# Side-chain replacements in a minibinder for proteasome subunit beta

The starting design is a helical minibinder of 82 residues, modelled against proteasome subunit beta from Enterobacterales.

Target sequence: MTTVAWDGKTLASDTQASTGDVVCSRNEQKIYTAPSSGWEVYGDKILAIGCSGDCGAEMELQDLMANGMTYATEFLPTFGFSAIAIIGAGRAYVISKKEGDTRANISLQVEPYAIGSGGLIARTAMRCGKDAREAVQVAIEMDCYSGGNVDSFTIDQPAFIIVRKD

Starting binder: NPFADLRNRFLDDDDEEDREEREELLLVLLALVLIFGDPDEEFKKRIRKAYRAYQRAEFRGDEEEARRSFEELIDLLEEYEQ

Computed backbone of the complex, before any changes:
Amino acid sequence: MTTVAWDGKTLASDTQASTGDVVCSRNEQKIYTAPSSGWEVYGDKILAIGCSGDCGAEMELQDLMANGMTYATEFLPTFGFSAIAIIGAGRAYVISKKEGDTRANISLQVEPYAIGSGGLIARTAMRCGKDAREAVQVAIEMDCYSGGNVDSFTIDQPAFIIVRKD
Amino acid sequence: NPFADLRNRFLDDDDEEDREEREELLLVLLALVLIFGDPDEEFKKRIRKAYRAYQRAEFRGDEEEARRSFEELIDLLEEYEQ
């Protein structure tokens, strides 16, 4: 019930939270930037993440990255999720775990990618030349489980900040 | 005629793997129309309304409404191509 898109430079997301057919928020944070203490996956510093899936999974993921995450890192079995974790320009990890599993699949992604209920829509838009923000906007227009505004994190900005456009 | 093929595959095939493929193809075609077709705002509203009806029907397990909404989406794609 989320759209997160990565075009190689910008990570973007919607801001809608839903439980089934009920919209719970149109101002939900889905993109998180690394604290000064840092995040690591496979020894790479992570600049930002965008998350889709069960509530609370993003906090567990952040805690594990703070300690240095590998393929052997164990998660609680409670949550299923997908995440895009930004390493740098054109480089991200796609991290996914099914509910019930204690280990996540972590793979390097070097092409534009998107996750969540609007992920296929956003991937299609990016393959058609849209950037990540535009791709999320297309997904918001089609996917009833994505909505609100578009938040983004862009590598080339002098200060890594989340930009929200109302 | 890809629209006739898509309609027939959805209505006649019970295989879950084929259903996912049909849904992906439908979604790609709808996104392409929205991105490249430059439809007017009224046509966009019709597409979005029908697609949202389809999503809700699938979520609720309402197969009759899901089929109706899927048929409407195919009809819109065929109308647009003309």
């Amino acid at each position: 019930m989320t759209t997160v898109a990565w075009d190689g430079k910008t990570l973007a997301s919607d801001t809608q939270a839903s439980t089934g057919d009920v919209v719970c928020s149109r101002n939900e944070q889905k993109i998180y930037t690394a604290p000064s203490s840092g995040w690591e996956v496979y020894g790479d510093k992570i600049l930002a993440i965008g998350c889709s899936g069960d509530c609370g999974a993003e906090m567990e993921l952040q805690d594990l990255m703070a300690n240095g995450m590998t393929y052997a890192t164990e998660f609680l079995p409670t949550f299923g999720f997908s995440a895009i974790a930004i390493i740098g320009a054109g480089r991200a990890y796609v991290i996914s775990k099914k509910e019930g599993d204690t280990r996540a699949n972590i793979s390097l992604q070097v092409e534009p990618y998107a996750i969540g209920s609007g992920g296929l829509i956003a991937r299609t838009a990016m393959r058609c030349g849209k950037d990540a923000r535009e791709a999320v906007q297309v997904a918001i227009e089609m996917d009833c489980y994505s909505g609100g505004n578009v938040d983004s994190f862009t590598i080339d900005q002098p200060a890594f900040i989340i930009v929200r456009k109302d | 005629n890809p629209f006739a093929d898509l309609r027939n595959r959805f209505l006649d095939d019970d295989d879950e793997e084929d259903r996912e493929e049909r849904e992906e193809l439908l979604l790609v075609l709808l996104a392409l129309v929205l991105i490249f077709g430059d439809p007017d705002e009224e046509f966009k509203k019709r597409i979005r309304k029908a697609y949202r009806a389809y999503q809700r029907a699938e979520f609720r397990g309402d197969e009759e409404e899901a089929r109706r909404s899927f048929e409407e989406l195919i009809d819109l794609l065929e109308e647009y191509e003309q």

Binder helix 2 lays mostly nonpolar side chains across target L120, I121, T124, A125, C128 and M142. Helix 3 follows the target from E141 to Y145 and reaches its loop residues G20 and D21.

All structures and binding effects described here are computed predictions, not laboratory measurements. Each variant is compared with its parent, the best design up to that point.

## R48->K, Y51->K and R52->S

Replacing these helix 3 residues leaves predicted binding about the same. The lysines only graze target E141 and M142, against which R48 and Y51 rested, while serine keeps the contact with target C144. The original side chains appear dispensable here, but the parent stays.

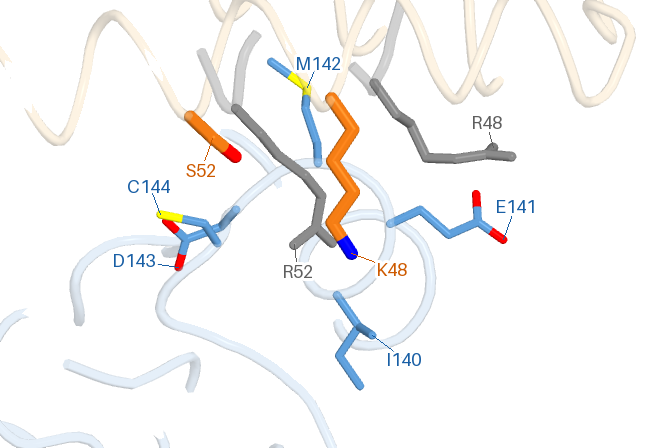
R52->S and R48->K near target E141, M142 and C144, with old side chains in gray, new ones in orange and target residues in blue. Throughout, dashed lines are the polar contacts of just the one model drawn; only those that persist from model to model count as bonds in the text.

## E24->Q and L27->Y

With this pair in helix 2, predicted binding is weaker. In the parent both positions touch target L120, and L27 also meets target I121. The variant cannot be placed reliably, so crowding by the larger tyrosine is only a possible explanation.

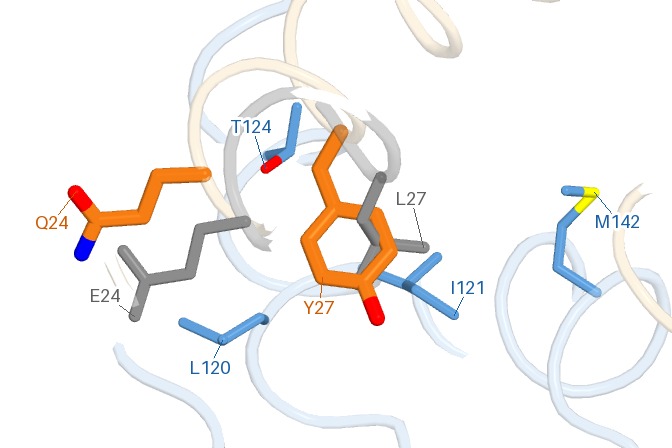
L27->Y and E24->Q beside target L120, I121 and T124.

## Y51->T and F59->H

These replacements make little difference to the score. Threonine hardly reaches target M142, and histidine gives up the phenylalanine's packing against target G20 and Y145. Neither original ring seems essential in this parent, which is retained.

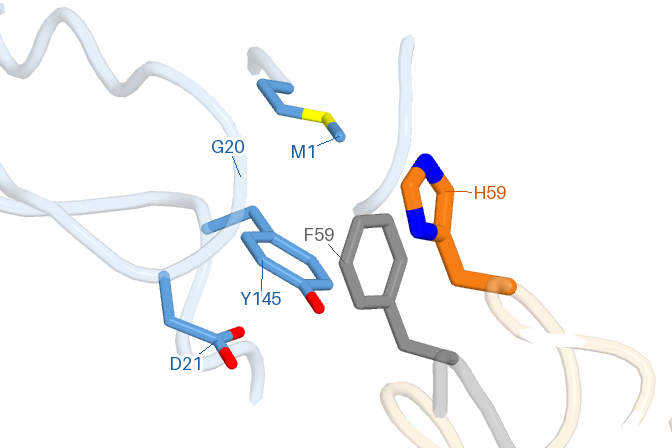
F59->H with target M1, G20, D21 and Y145.

## R48->H, Y51->E and R52->Q

This variant is far inferior by the score. The parent's side chains lie against target E141, M142 and C144, but no dependable arrangement emerges for their replacements. Removing two positive charges and adding a negative one plausibly causes repulsion near target E141 and D143.

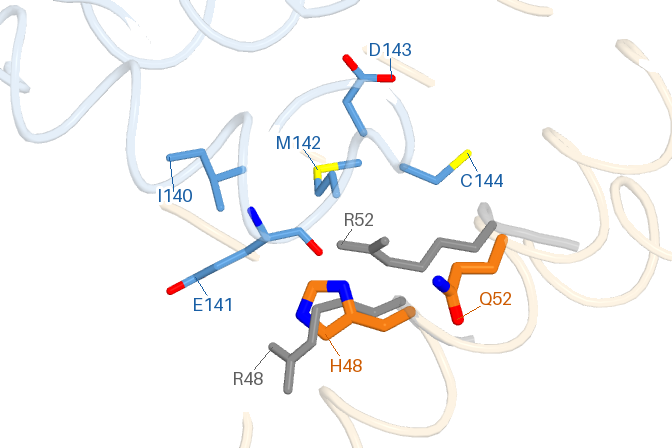
R48->H and R52->Q, superimposed on the parent's pose, beside target I140 to C144.

## E24->R, I35->L and F59->D

Together, these three weaken predicted binding. They alter separate parts of the interface, where E24 meets target L120, I35 meets target A125 and C128, and F59 meets target G20 and Y145. The variant's placement is uncertain, and contacts cannot identify the cause.

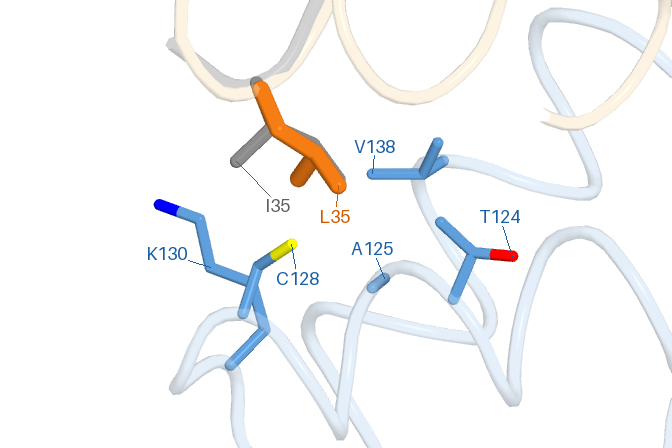
I35->L among target A125, C128, K130 and V138.

## K44->R and R52->H

Predicted binding is far stronger with this pair, and the variant becomes the parent. K44 had no consistent partner, whereas R44 forms a salt bridge with target E141. H52 preserves the packing against target C144 and adds a hydrogen bond to the backbone of target M142. Arginine's broad, charged tip suits a carboxylate, and histidine can both pack and hydrogen-bond, so either or both may account for the gain.

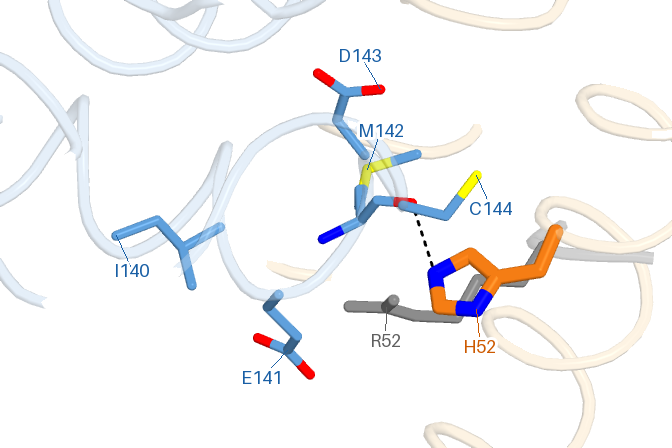
R52->H beside target E141, M142, D143 and C144.

## R7->K and I35->V

The variant is superior by the score, and both replacements are carried forward. Position 7, in helix 1, has no lasting target contact before or after. V35 retains isoleucine's contacts with target A125, C128 and V138 and adds target K130, while binder A31 now reaches target I121. The smaller branched side chain may let helix 2 settle more closely.

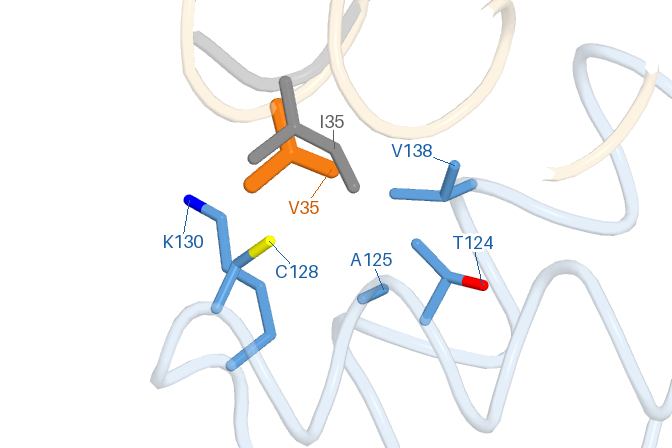
I35->V among target A125, C128, K130 and V138.

## L27->S, F36->L and L73->F

Predicted binding is essentially unchanged, so the parent stays. S27 only brushes target L120, where leucine packed, and L36 takes over the contact with target C128. Position 73, in helix 4, remains without a steady partner. Helix 3 gains contacts with target M1, M142 and C144 while binder V28 loses target L120, changes that may offset one another.

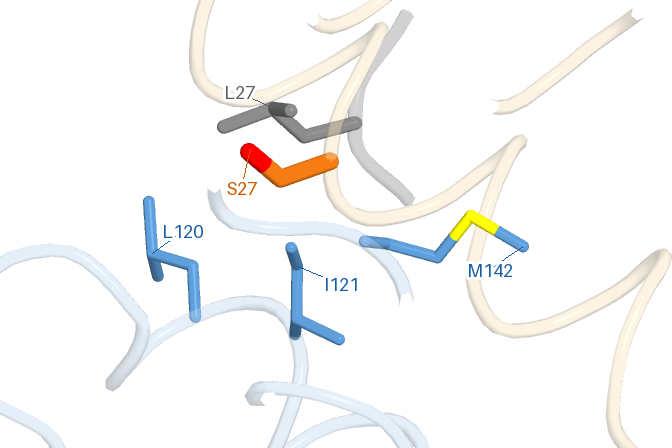
L27->S near target L120, I121 and M142.

## L30->A and L73->F

Here predicted binding is much weaker. Alanine scarcely reaches target M142, which L30 covered, although F73 now touches it. Binder A31 and V35 also lose target I121 and V138, respectively. Since L73->F was tolerated in the preceding combination, shortening L30 is the likelier cause, as it strips nonpolar packing from the methionine.

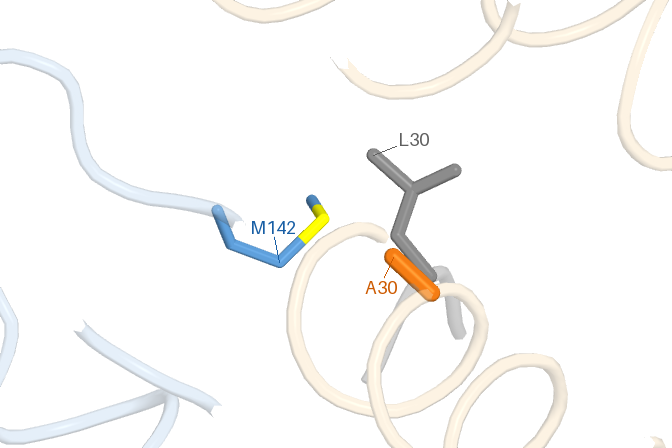
L30->A beside target M142.

## H52->N and R60->Y

The score puts this variant far below the parent, and it has no reliable bound position. The parent's H52 bonds to the backbone of target M142 and rests on target C144, whereas R60 merely skims target D21. That points tentatively to the loss of histidine, though the new tyrosine could also interfere.

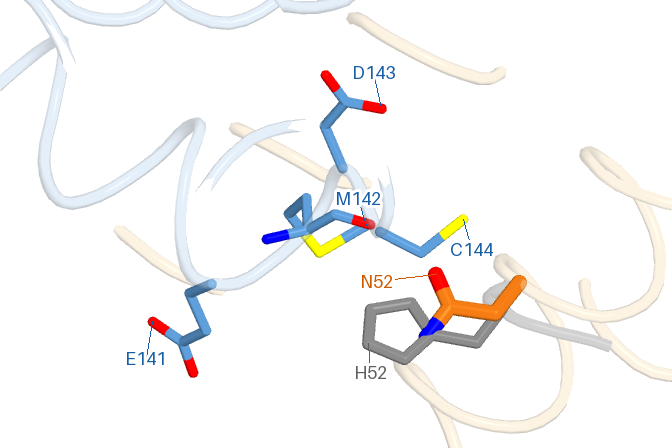
H52->N alongside target E141 to C144.

## L27->S, F36->L and Y51->F

This combination strengthens predicted binding and becomes the parent. The three positions keep their respective target partners, L120, C128 and M142, and binder R56 gains target C144. The earlier variant with L73->F in place of Y51->F brought no gain, which suggests a benefit from F51, from keeping L73, or both. Phenylalanine lacks tyrosine's hydroxyl and may better suit the nonpolar methionine.

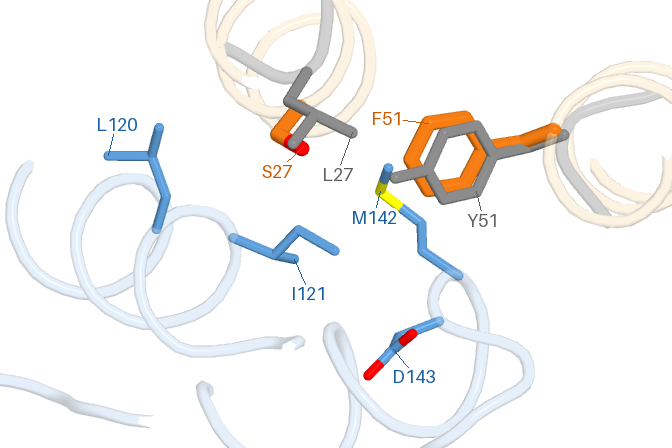
L27->S and Y51->F with target L120, I121, M142 and D143.

## L34->I, R44->E and R60->E

These replacements are greatly inferior by the score. I34 still packs against target M142, but E44 puts a like charge beside target E141 in place of a salt bridge, and E60 faces the equally negative target D21. Binder R48 also loses its bridge to target E141. Charge repulsion is the most natural reading.

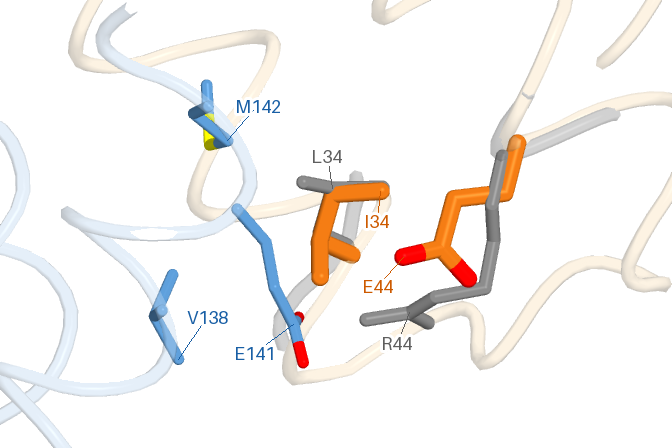
L34->I and R44->E near target V138, E141 and M142.

## D40->S and L73->F

Predicted binding is weaker with this pair. Neither loop position 40 nor position 73 steadily contacts the target before or after. Elsewhere, helix 2 loses packing against target L120 and V138, while helix 3 shifts its contacts and gains a salt bridge from R56 to target D21. The effect seems indirect, and these mixed changes do not clearly explain it.

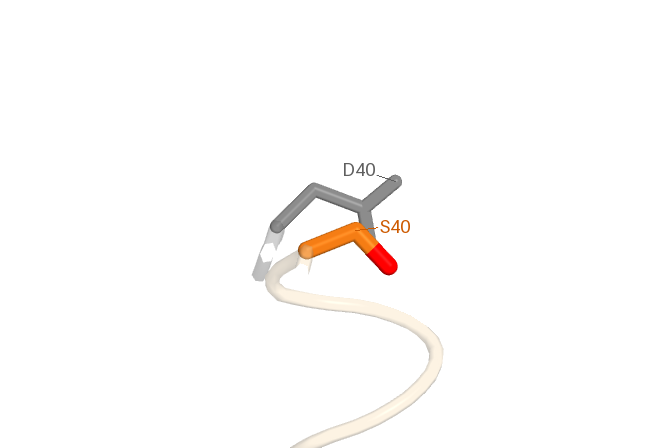
D40->S, with no target residue near enough to be drawn.

## R44->K and Q55->L

The result is much weaker predicted binding. The salt bridges from binder positions 44 and 48 to target E141 disappear. Q55 hydrogen-bonded to target D143 and the backbone of target C144, which leucine's side chain cannot do, and L55 only grazes the aspartate. Both losses probably contribute.

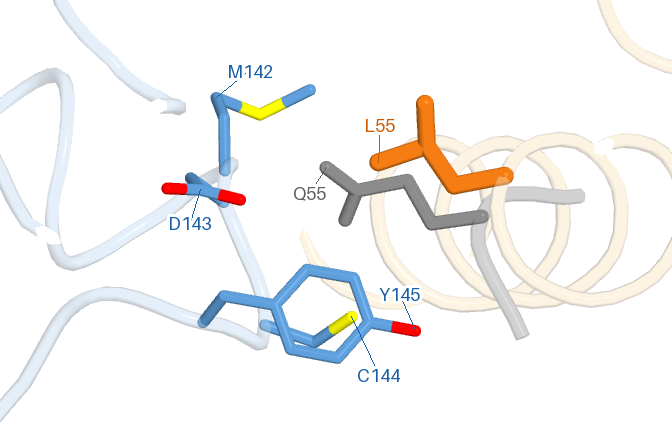
Q55->L beside target D143, C144 and Y145.

## R44->K and H52->R

Restoring these starting residues gives a variant inferior by the score. K44 fails to hold target E141. R52 still rests on target C144, but bonds to the target backbone at I140 and E141 instead of M142. Binder S27 and L30 also lose their packing against target L120 and M142. The new hydrogen bonds apparently do not compensate.

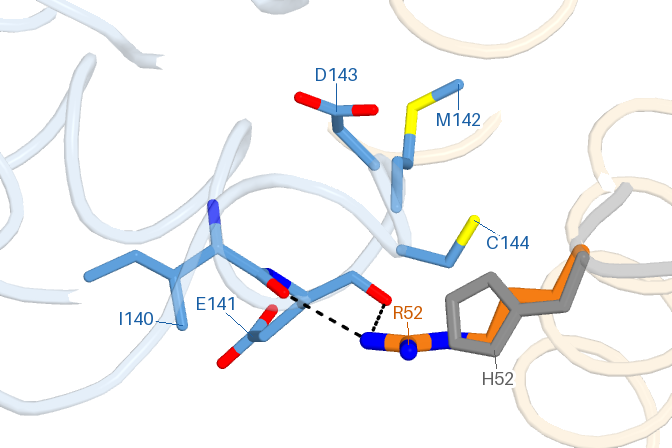
H52->R alongside target I140, E141, M142 and C144.

## The final design and what the target favors

The best design, far superior to the start by the score, combines R7->K, L27->S, I35->V, F36->L, K44->R, Y51->F and R52->H. Its interface is predicted with confidence.

Final binder: NPFADLKNRFLDDDDEEDREEREELLSVLLALVLVLGDPDEEFRKRIRKAFHAYQRAEFRGDEEEARRSFEELIDLLEEYEQ

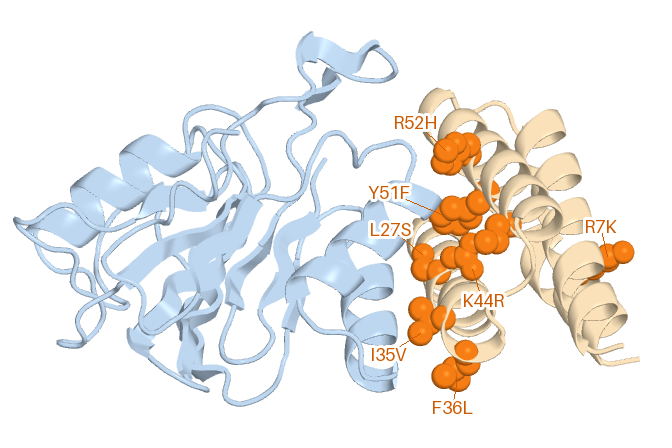
The final complex, with the target in pale blue, the binder in pale orange and side chains that differ from the start as orange spheres.

On helix 2, the predictions favor modestly sized nonpolar side chains: A31 against target I121 and T124, V35 and L36 around target C128, and L30 and L34 against target M142, where F51 joins them from helix 3. Binder position 27 accepts a small serine.

On helix 3, they favor positive charge and hydrogen bonding: R44 and R48 paired with target E141, H52 bonded to the backbone of target M142, and Q55 engaging target D143 and C144. Because replacements came in groups, these individual roles remain inferences. The predictions argue against acidic residues facing target E141 or D21, a shortened side chain at binder position 30, a nonpolar one at 55, and giving up the combination of R44 and H52.